The target is a DUF2493 domain-containing protein from a marine sediment metagenome.

Target sequence (residues cited without a prefix): MKVIIAGSRQIMNYQLVSAVISNTLSKYNIQITEIVSGCAGGVDTLGEQWALEHGVKVEPFPALWDDITVPNALIRTNKFGKQYNARAGFQRNEKMAQYGDVLIAVWDGESRGTRDMIKAAKSKNLAVYVYNTSIGG

Starting antibody Fv (heavy chain H:, light chain L:, each numbered sequentially): VH: QVQLQQSGSELVRPGASVKLSCKASGYTYSIDLMHWVKQRPGQGLEWIGTIFLLFGTTYYDEKFKNKATLTVDTSSSTAFMQLSSLTSEDSAVYFCTRATWSPSRGLYFDYWGQGTLVTVSA VL: QAVVTQESALTTSPGETVTLTCRSSTGAITKNNYVNWVQEKPDHFFTGLIGDITNRLPGVPARFSGSLIGHKAALTITGAQTEDESVYFCALWLKRVQVFGGGTKLTVL

All structures and binding changes here are computed predictions, not laboratory observations.

## Candidate 1

H:Phe52 packs against the target's Gln49, Leu52 and Glu53, while H:Thr57 only grazes Tyr14, Gln49 and Glu53. Is the binder improved by H:Phe52 to His with H:Thr57 to His?

Result: It appears not; predicted binding worsens sharply. No reliable pose emerges, and neither edit can be singled out.

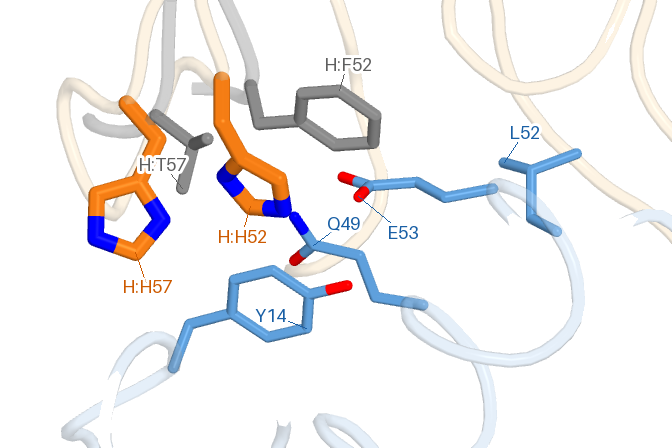
H:Phe52 to His and H:Thr57 to His, overlaid on the earlier pose near Tyr14, Gln49, Leu52 and Glu53, with old side chains gray, new ones orange and target residues blue. These views use one predicted model apiece and draw its polar contacts as dashes; the text goes by what most predictions agree on, which may be fewer bonds.

## Candidate 2

H:Ser30 has no lasting target contact. Would the H:Ser30 to Gly variant bind less well than the working design?

Result: No, it is predicted to bind better, and becomes the working design. Glycine makes no steady contact either, though H:Thr57 now packs against Tyr14. Added loop flexibility may help, but the contacts offer no clear explanation.

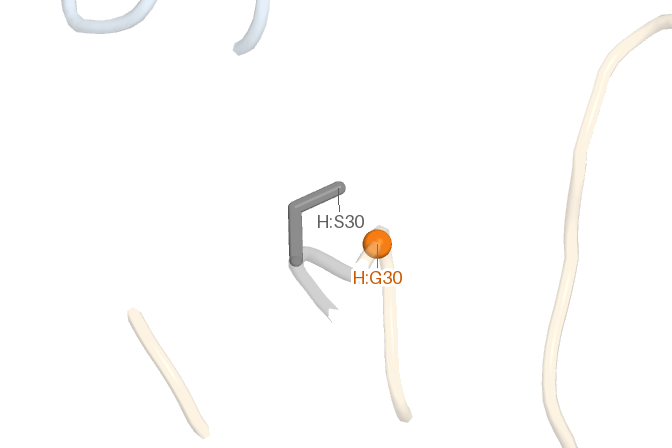
H:Ser30 to Gly, with no target residue close enough to draw.

## Candidate 3

H:Phe52 covers Gln49, Leu52 and Glu53, and L:Asn32 hydrogen-bonds to the Gly55 backbone. Does H:Phe52 to His with L:Asn32 to Ser strengthen binding?

Result: No, modelled binding gets much weaker, with no dependable pose. Both candidates with histidine at H:52 fare badly, hinting that a smaller, more polar ring suits this patch poorly.

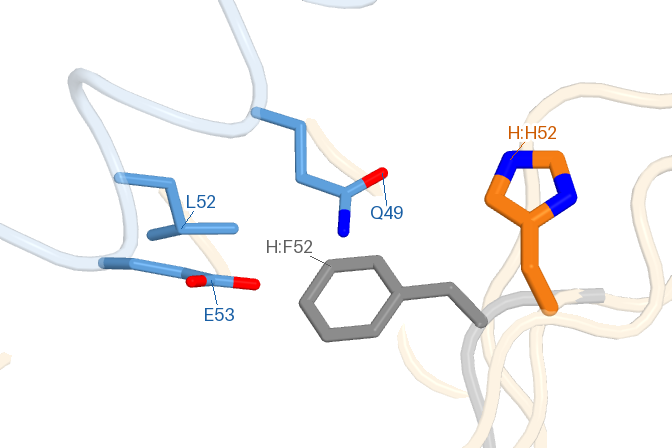
H:Phe52 to His, overlaid on the earlier pose beside Gln49, Leu52 and Glu53.

## Candidate 4

H:Phe55 rests on Met12, Thr45 and Leu46, and L:Asn32 bonds to Gly55. Should we expect H:Phe55 to Leu with L:Asn32 to Pro to boost binding?

Result: No, expect a decline. Leucine keeps Met12 and Leu46 but loses Thr45, and H:Thr57 leaves Tyr14. Proline touches Gly55 but cannot donate a hydrogen bond. Any of these losses could matter.

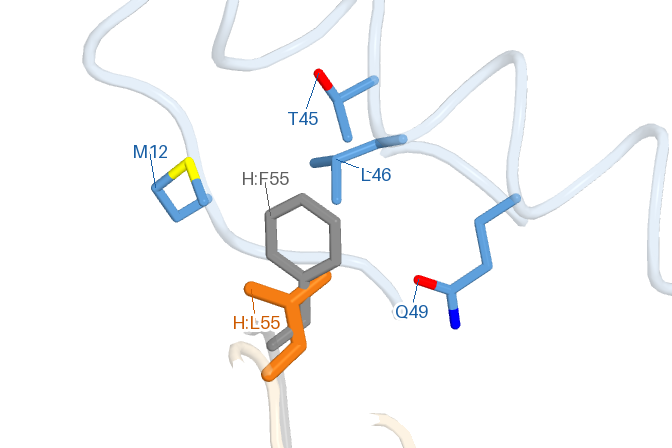
H:Phe55 to Leu near Met12, Thr45, Leu46 and Gln49.

## Candidate 5

H:Phe52 and L:Arg96 both touch Glu53, the arginine through a salt bridge. Is H:Phe52 to Gln with L:Arg96 to Gln expected to increase affinity?

Result: No; a large decrease is expected, and the pose is uncertain. Removing an aromatic face and a complementary charge together probably strips support from around Glu53.

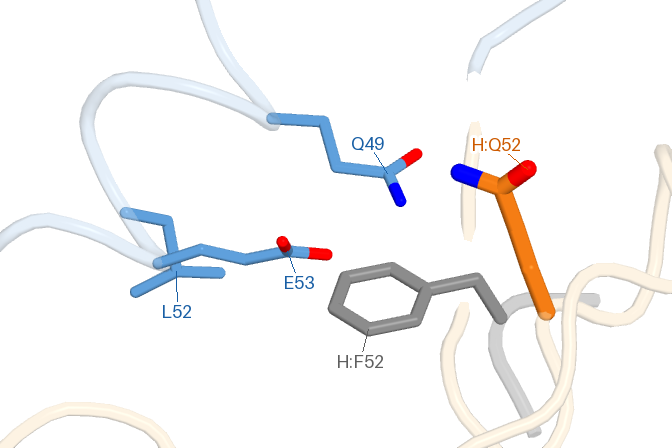
H:Phe52 to Gln, overlaid on the earlier pose beside Gln49, Leu52 and Glu53.

## Candidate 6

H:Thr57 packs against Tyr14 and hydrogen-bonds to Gln49. Is the binder improved by H:Thr57 to Arg?

Result: It appears not; predicted binding worsens. Arginine keeps Tyr14 and forms a salt bridge with Glu53, but gives up the Gln49 bond. H:Phe52 also loses Leu52, H:Phe55 loses Thr45 and L:Lys95 loses Glu53. The new charge pair apparently cannot repay the disturbed fit.

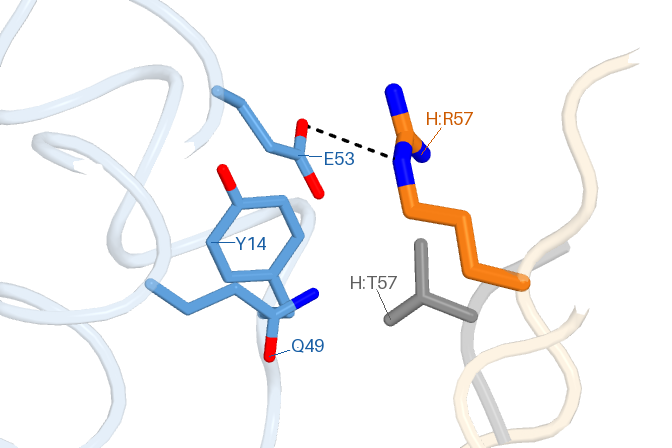
H:Thr57 to Arg near Tyr14, Gln49 and Glu53.

## Candidate 7

H:Tyr59 lies against Glu53 and hydrogen-bonds to it. Would the H:Tyr59 to Gln variant bind less well than the working design?

Result: Yes, far less well by prediction, with no trustworthy pose. Glutamine can also form hydrogen bonds, so tyrosine's reach and rigid ring probably count.

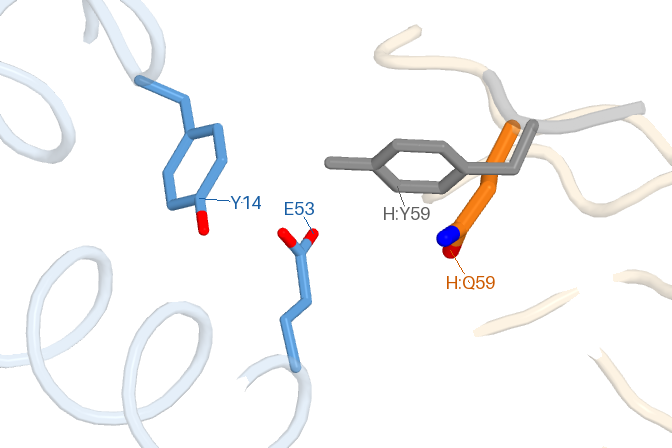
H:Tyr59 to Gln, overlaid on the earlier pose near Tyr14 and Glu53.

## Candidate 8

H:Phe55 contacts Met12, Thr45 and Leu46, while H:Tyr59 holds Glu53. Does H:Phe55 to Trp with H:Tyr59 to Gln strengthen binding?

Result: No, computed binding gets much weaker, again without a settled pose. The glutamine edit does this alone, so we learn only that tryptophan does not rescue it.

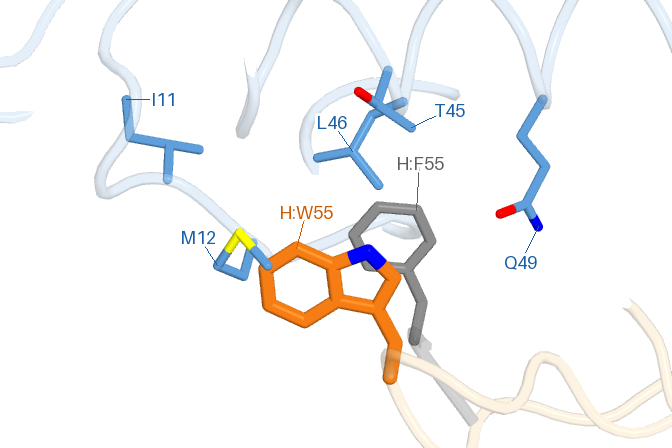
H:Phe55 to Trp, overlaid on the earlier pose near Met12, Thr45, Leu46 and Gln49.

## Candidate 9

H:Thr58 has no steady target contact, and H:Trp101 packs against Glu48, Leu52 and Val58. Should we expect H:Thr58 to Ile with H:Trp101 to Tyr to boost binding?

Result: Yes, a boost is likely, and both edits enter the working design. Isoleucine makes no lasting contact. Tyrosine keeps Glu48 and Leu52 but releases Val58, while H:Pro103 gains Glu48. The smaller ring may let the loop settle closer, though neither edit is tested alone.

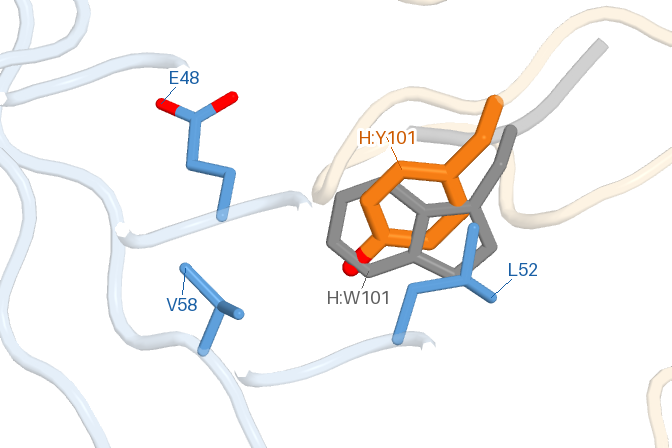
H:Trp101 to Tyr beside Glu48, Leu52 and Val58.

## Candidate 10

H:Phe55 still sits on Met12, Thr45 and Leu46. Is H:Phe55 to Thr expected to increase affinity?

Result: Yes, an increase is expected, and the edit is carried forward. Threonine packs against Tyr14 and Gln49 and hydrogen-bonds to Gln49, while H:Leu54 takes over Met12. L:Lys95 loses its Glu53 contact and L:Arg96 its salt bridge. A compact polar side chain seems to suit Gln49 while leaving the hydrophobic packing to its neighbor.

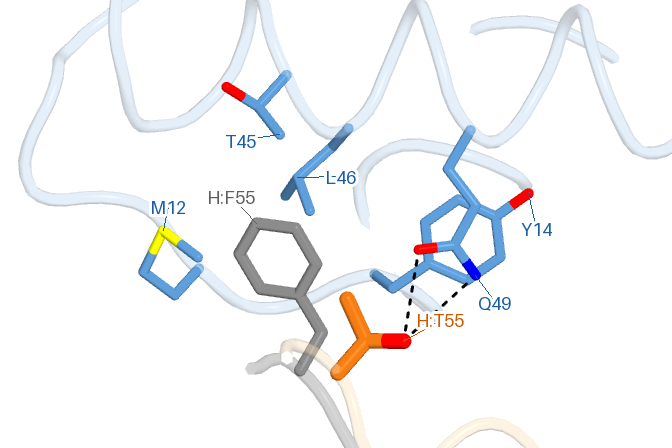
H:Phe55 to Thr among Met12, Tyr14, Thr45, Leu46 and Gln49.

## Candidate 11

H:Thr55 and H:Thr57 both hydrogen-bond to Gln49, and H:Thr55 also packs against it and Tyr14. Is the binder improved by H:Thr55 to Asp with H:Thr57 to Ile?

Result: It appears not; predicted binding worsens. Both new residues touch Tyr14. Aspartate keeps the Gln49 bond without the packing, and isoleucine has no hydroxyl to offer. The looser hold on Gln49 is a plausible cause.

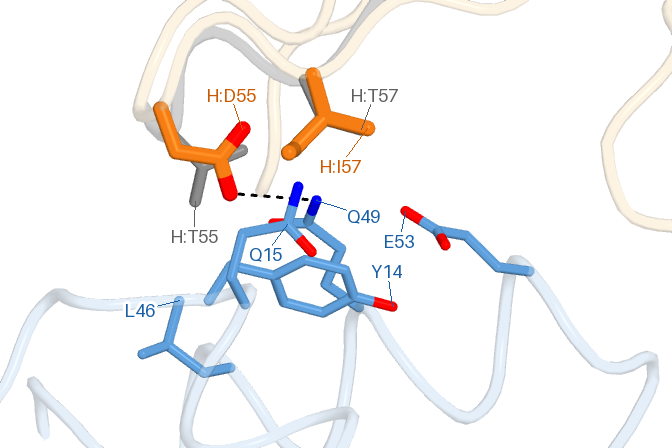
H:Thr55 to Asp and H:Thr57 to Ile near Tyr14, Leu46, Gln49 and Glu53.

## Candidate 12

H:Phe52 spans Gln49, Leu52 and Glu53, and H:Thr55 meets Tyr14 and Gln49. Would a variant with H:Phe52 to Leu and H:Thr55 to His bind less well than the working design?

Result: Yes, much less well in the model. Leucine reaches only Gln49, and histidine keeps Tyr14 and the Gln49 bond. L:Arg96 trades a hydrogen bond to His54 for the Glu53 salt bridge. Losing phenylalanine's broad face probably hurts, though histidine may contribute.

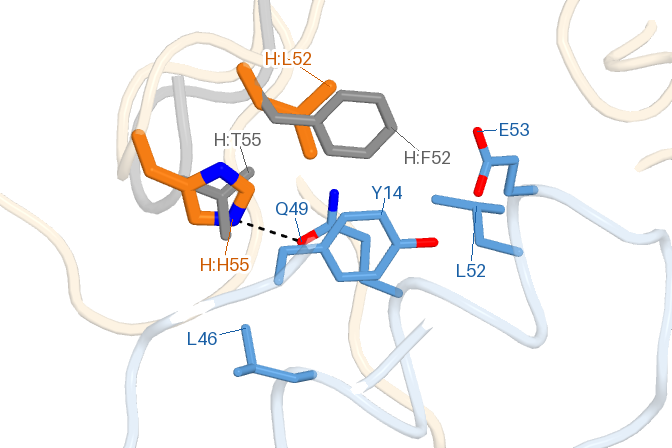
H:Phe52 to Leu and H:Thr55 to His near Tyr14, Gln49, Leu52 and Glu53.

## Candidate 13

H:Ile31 packs against Thr45, Glu48 and Gln49, and H:Tyr101 now against Leu52 alone. Does H:Ile31 to Tyr with H:Tyr101 to Leu strengthen binding?

Result: No, predicted binding gets weaker. The new tyrosine retains only Thr45. Leucine touches Glu48, Leu52 and Val58, but H:Pro103 shifts from Glu48 and Val58 toward Pro62, and L:Arg96 loses its His54 bond. Either edit could be unseating the loops.

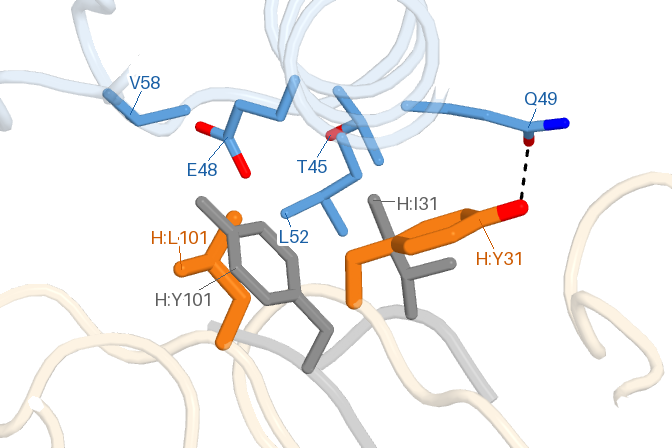
H:Ile31 to Tyr and H:Tyr101 to Leu near Thr45, Glu48, Gln49, Leu52 and Val58.

## Candidate 14

H:Tyr108 has no steady target contact, while L:Tyr34 packs against Leu52. Should we expect H:Tyr108 to Leu with L:Tyr34 to Pro to boost binding?

Result: No, expect a decline. Neither new residue holds the target. H:Leu107 picks up Leu52, but L:Asn32 loses its Gly55 bond, perhaps because proline reshapes their shared light-chain loop.

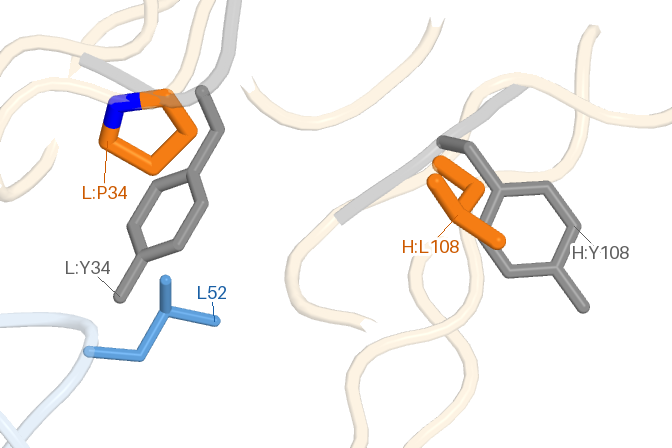
L:Tyr34 to Pro and H:Tyr108 to Leu, with the target's Leu52.

## Candidate 15

H:Pro103 nestles against Glu48, Val58 and Pro60. Is H:Pro103 to Lys expected to increase affinity?

Result: No; a large decrease is expected. Lysine touches Pro60 and Pro62 and makes no salt bridge with Glu48. Both H:Phe52 and H:Tyr101 lose Leu52. Proline's compact, rigid ring probably keeps the loop seated on this largely nonpolar patch.

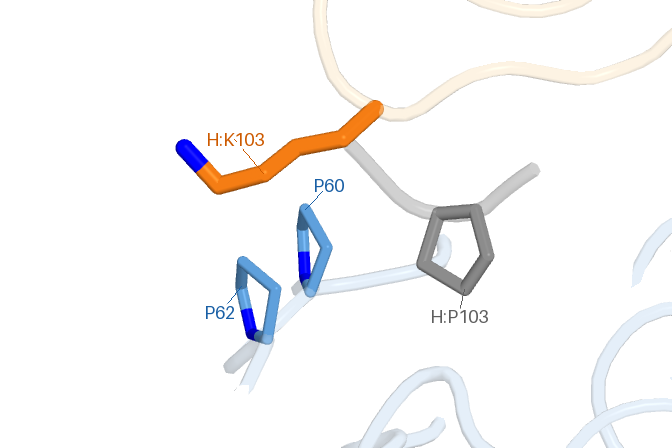
H:Pro103 to Lys near Pro60 and Pro62, with the old binder overlaid on the new pose.

## Candidate 16

H:Thr57 hydrogen-bonds to Gln49, and H:Tyr101 rests on Leu52. Is the binder improved by H:Thr57 to Lys with H:Tyr101 to His?

Result: It appears not; predicted binding worsens greatly. Lysine touches Tyr14 without bonding to Gln49, histidine meets Val58 instead of Leu52, and H:Pro103 slips off Glu48 and Val58. Weakening two anchors at once may explain the drop.

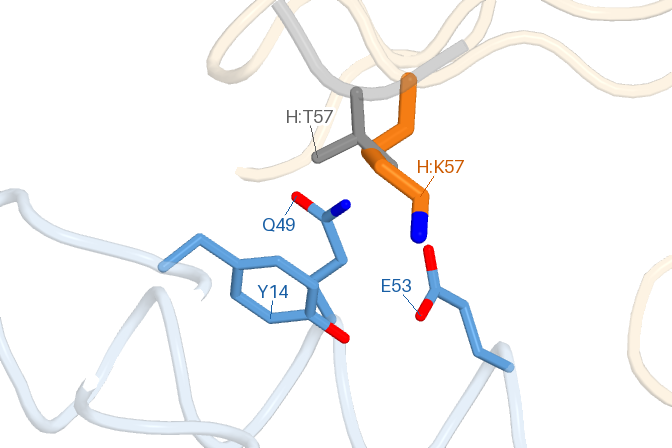
H:Thr57 to Lys near Tyr14, Gln49 and Glu53.

## Candidate 17

H:Phe52 packs against Gln49, Leu52 and Glu53. Would the H:Phe52 to Tyr variant bind less well than the working design?

Result: No, it is predicted to bind about as well, and phenylalanine stays. Tyrosine keeps Gln49 and Glu53 and adds a hydrogen bond to Glu53, but loses Leu52. L:Arg96 swaps its His54 bond for the Glu53 salt bridge. Gains and losses seem to cancel.

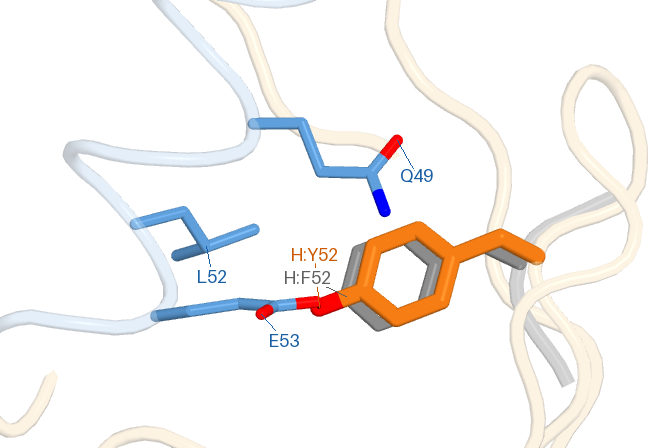
H:Phe52 to Tyr beside Gln49, Leu52 and Glu53.

## What the target wants

The best design is candidate 10, combining H:Ser30 to Gly, H:Phe55 to Thr, H:Thr58 to Ile and H:Trp101 to Tyr. It is predicted to bind far better than the start, with a confidently modelled interface.

Final sequence: VH: QVQLQQSGSELVRPGASVKLSCKASGYTYGIDLMHWVKQRPGQGLEWIGTIFLLTGTIYYDEKFKNKATLTVDTSSSTAFMQLSSLTSEDSAVYFCTRATYSPSRGLYFDYWGQGTLVTVSA VL: QAVVTQESALTTSPGETVTLTCRSSTGAITKNNYVNWVQEKPDHFFTGLIGDITNRLPGVPARFSGSLIGHKAALTITGAQTEDESVYFCALWLKRVQVFGGGTKLTVL

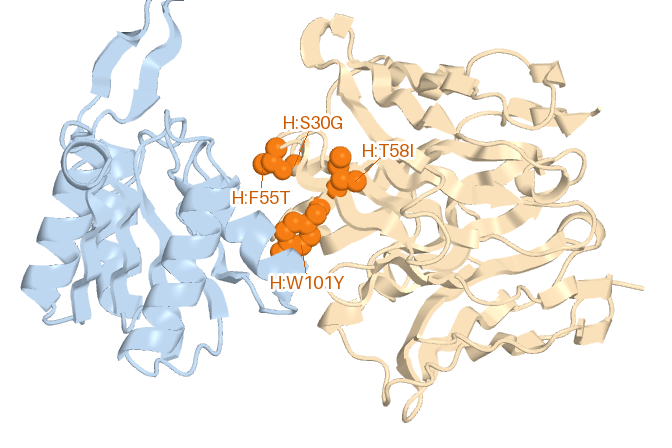
The final complex, with the target pale blue, the binder pale orange and side chains changed from the start as orange spheres.

The predictions favor a binder centered on the target helix bearing Gln49, Leu52 and Glu53. Gln49 suits small hydroxyl side chains at H:55 and H:57, with H:Ile31 packed alongside and H:Leu54 covering Met12. Leu52 is surrounded by nonpolar and aromatic groups from H:Leu33, H:Phe52, H:Tyr101, L:Tyr34 and L:Trp93. Glu53 favors tyrosine at H:59 and phenylalanine or tyrosine at H:52.

At the edges, the models favor proline at H:103 against Glu48, Val58 and Pro60. They also retain hydrogen bonds from L:Asn32 and L:Trp93 to the target backbone and from L:Arg96 to His54, though these residues are never edited alone.

The predictions argue against glutamine at H:59 and against long, positive side chains at H:57 or H:103, even with a glutamate nearby. Smaller residues at H:52 and prolines at L:32 or L:34 also look unfavorable, though only in paired edits. Close packing and well-placed hydrogen bonds appear to serve this target better than added charge.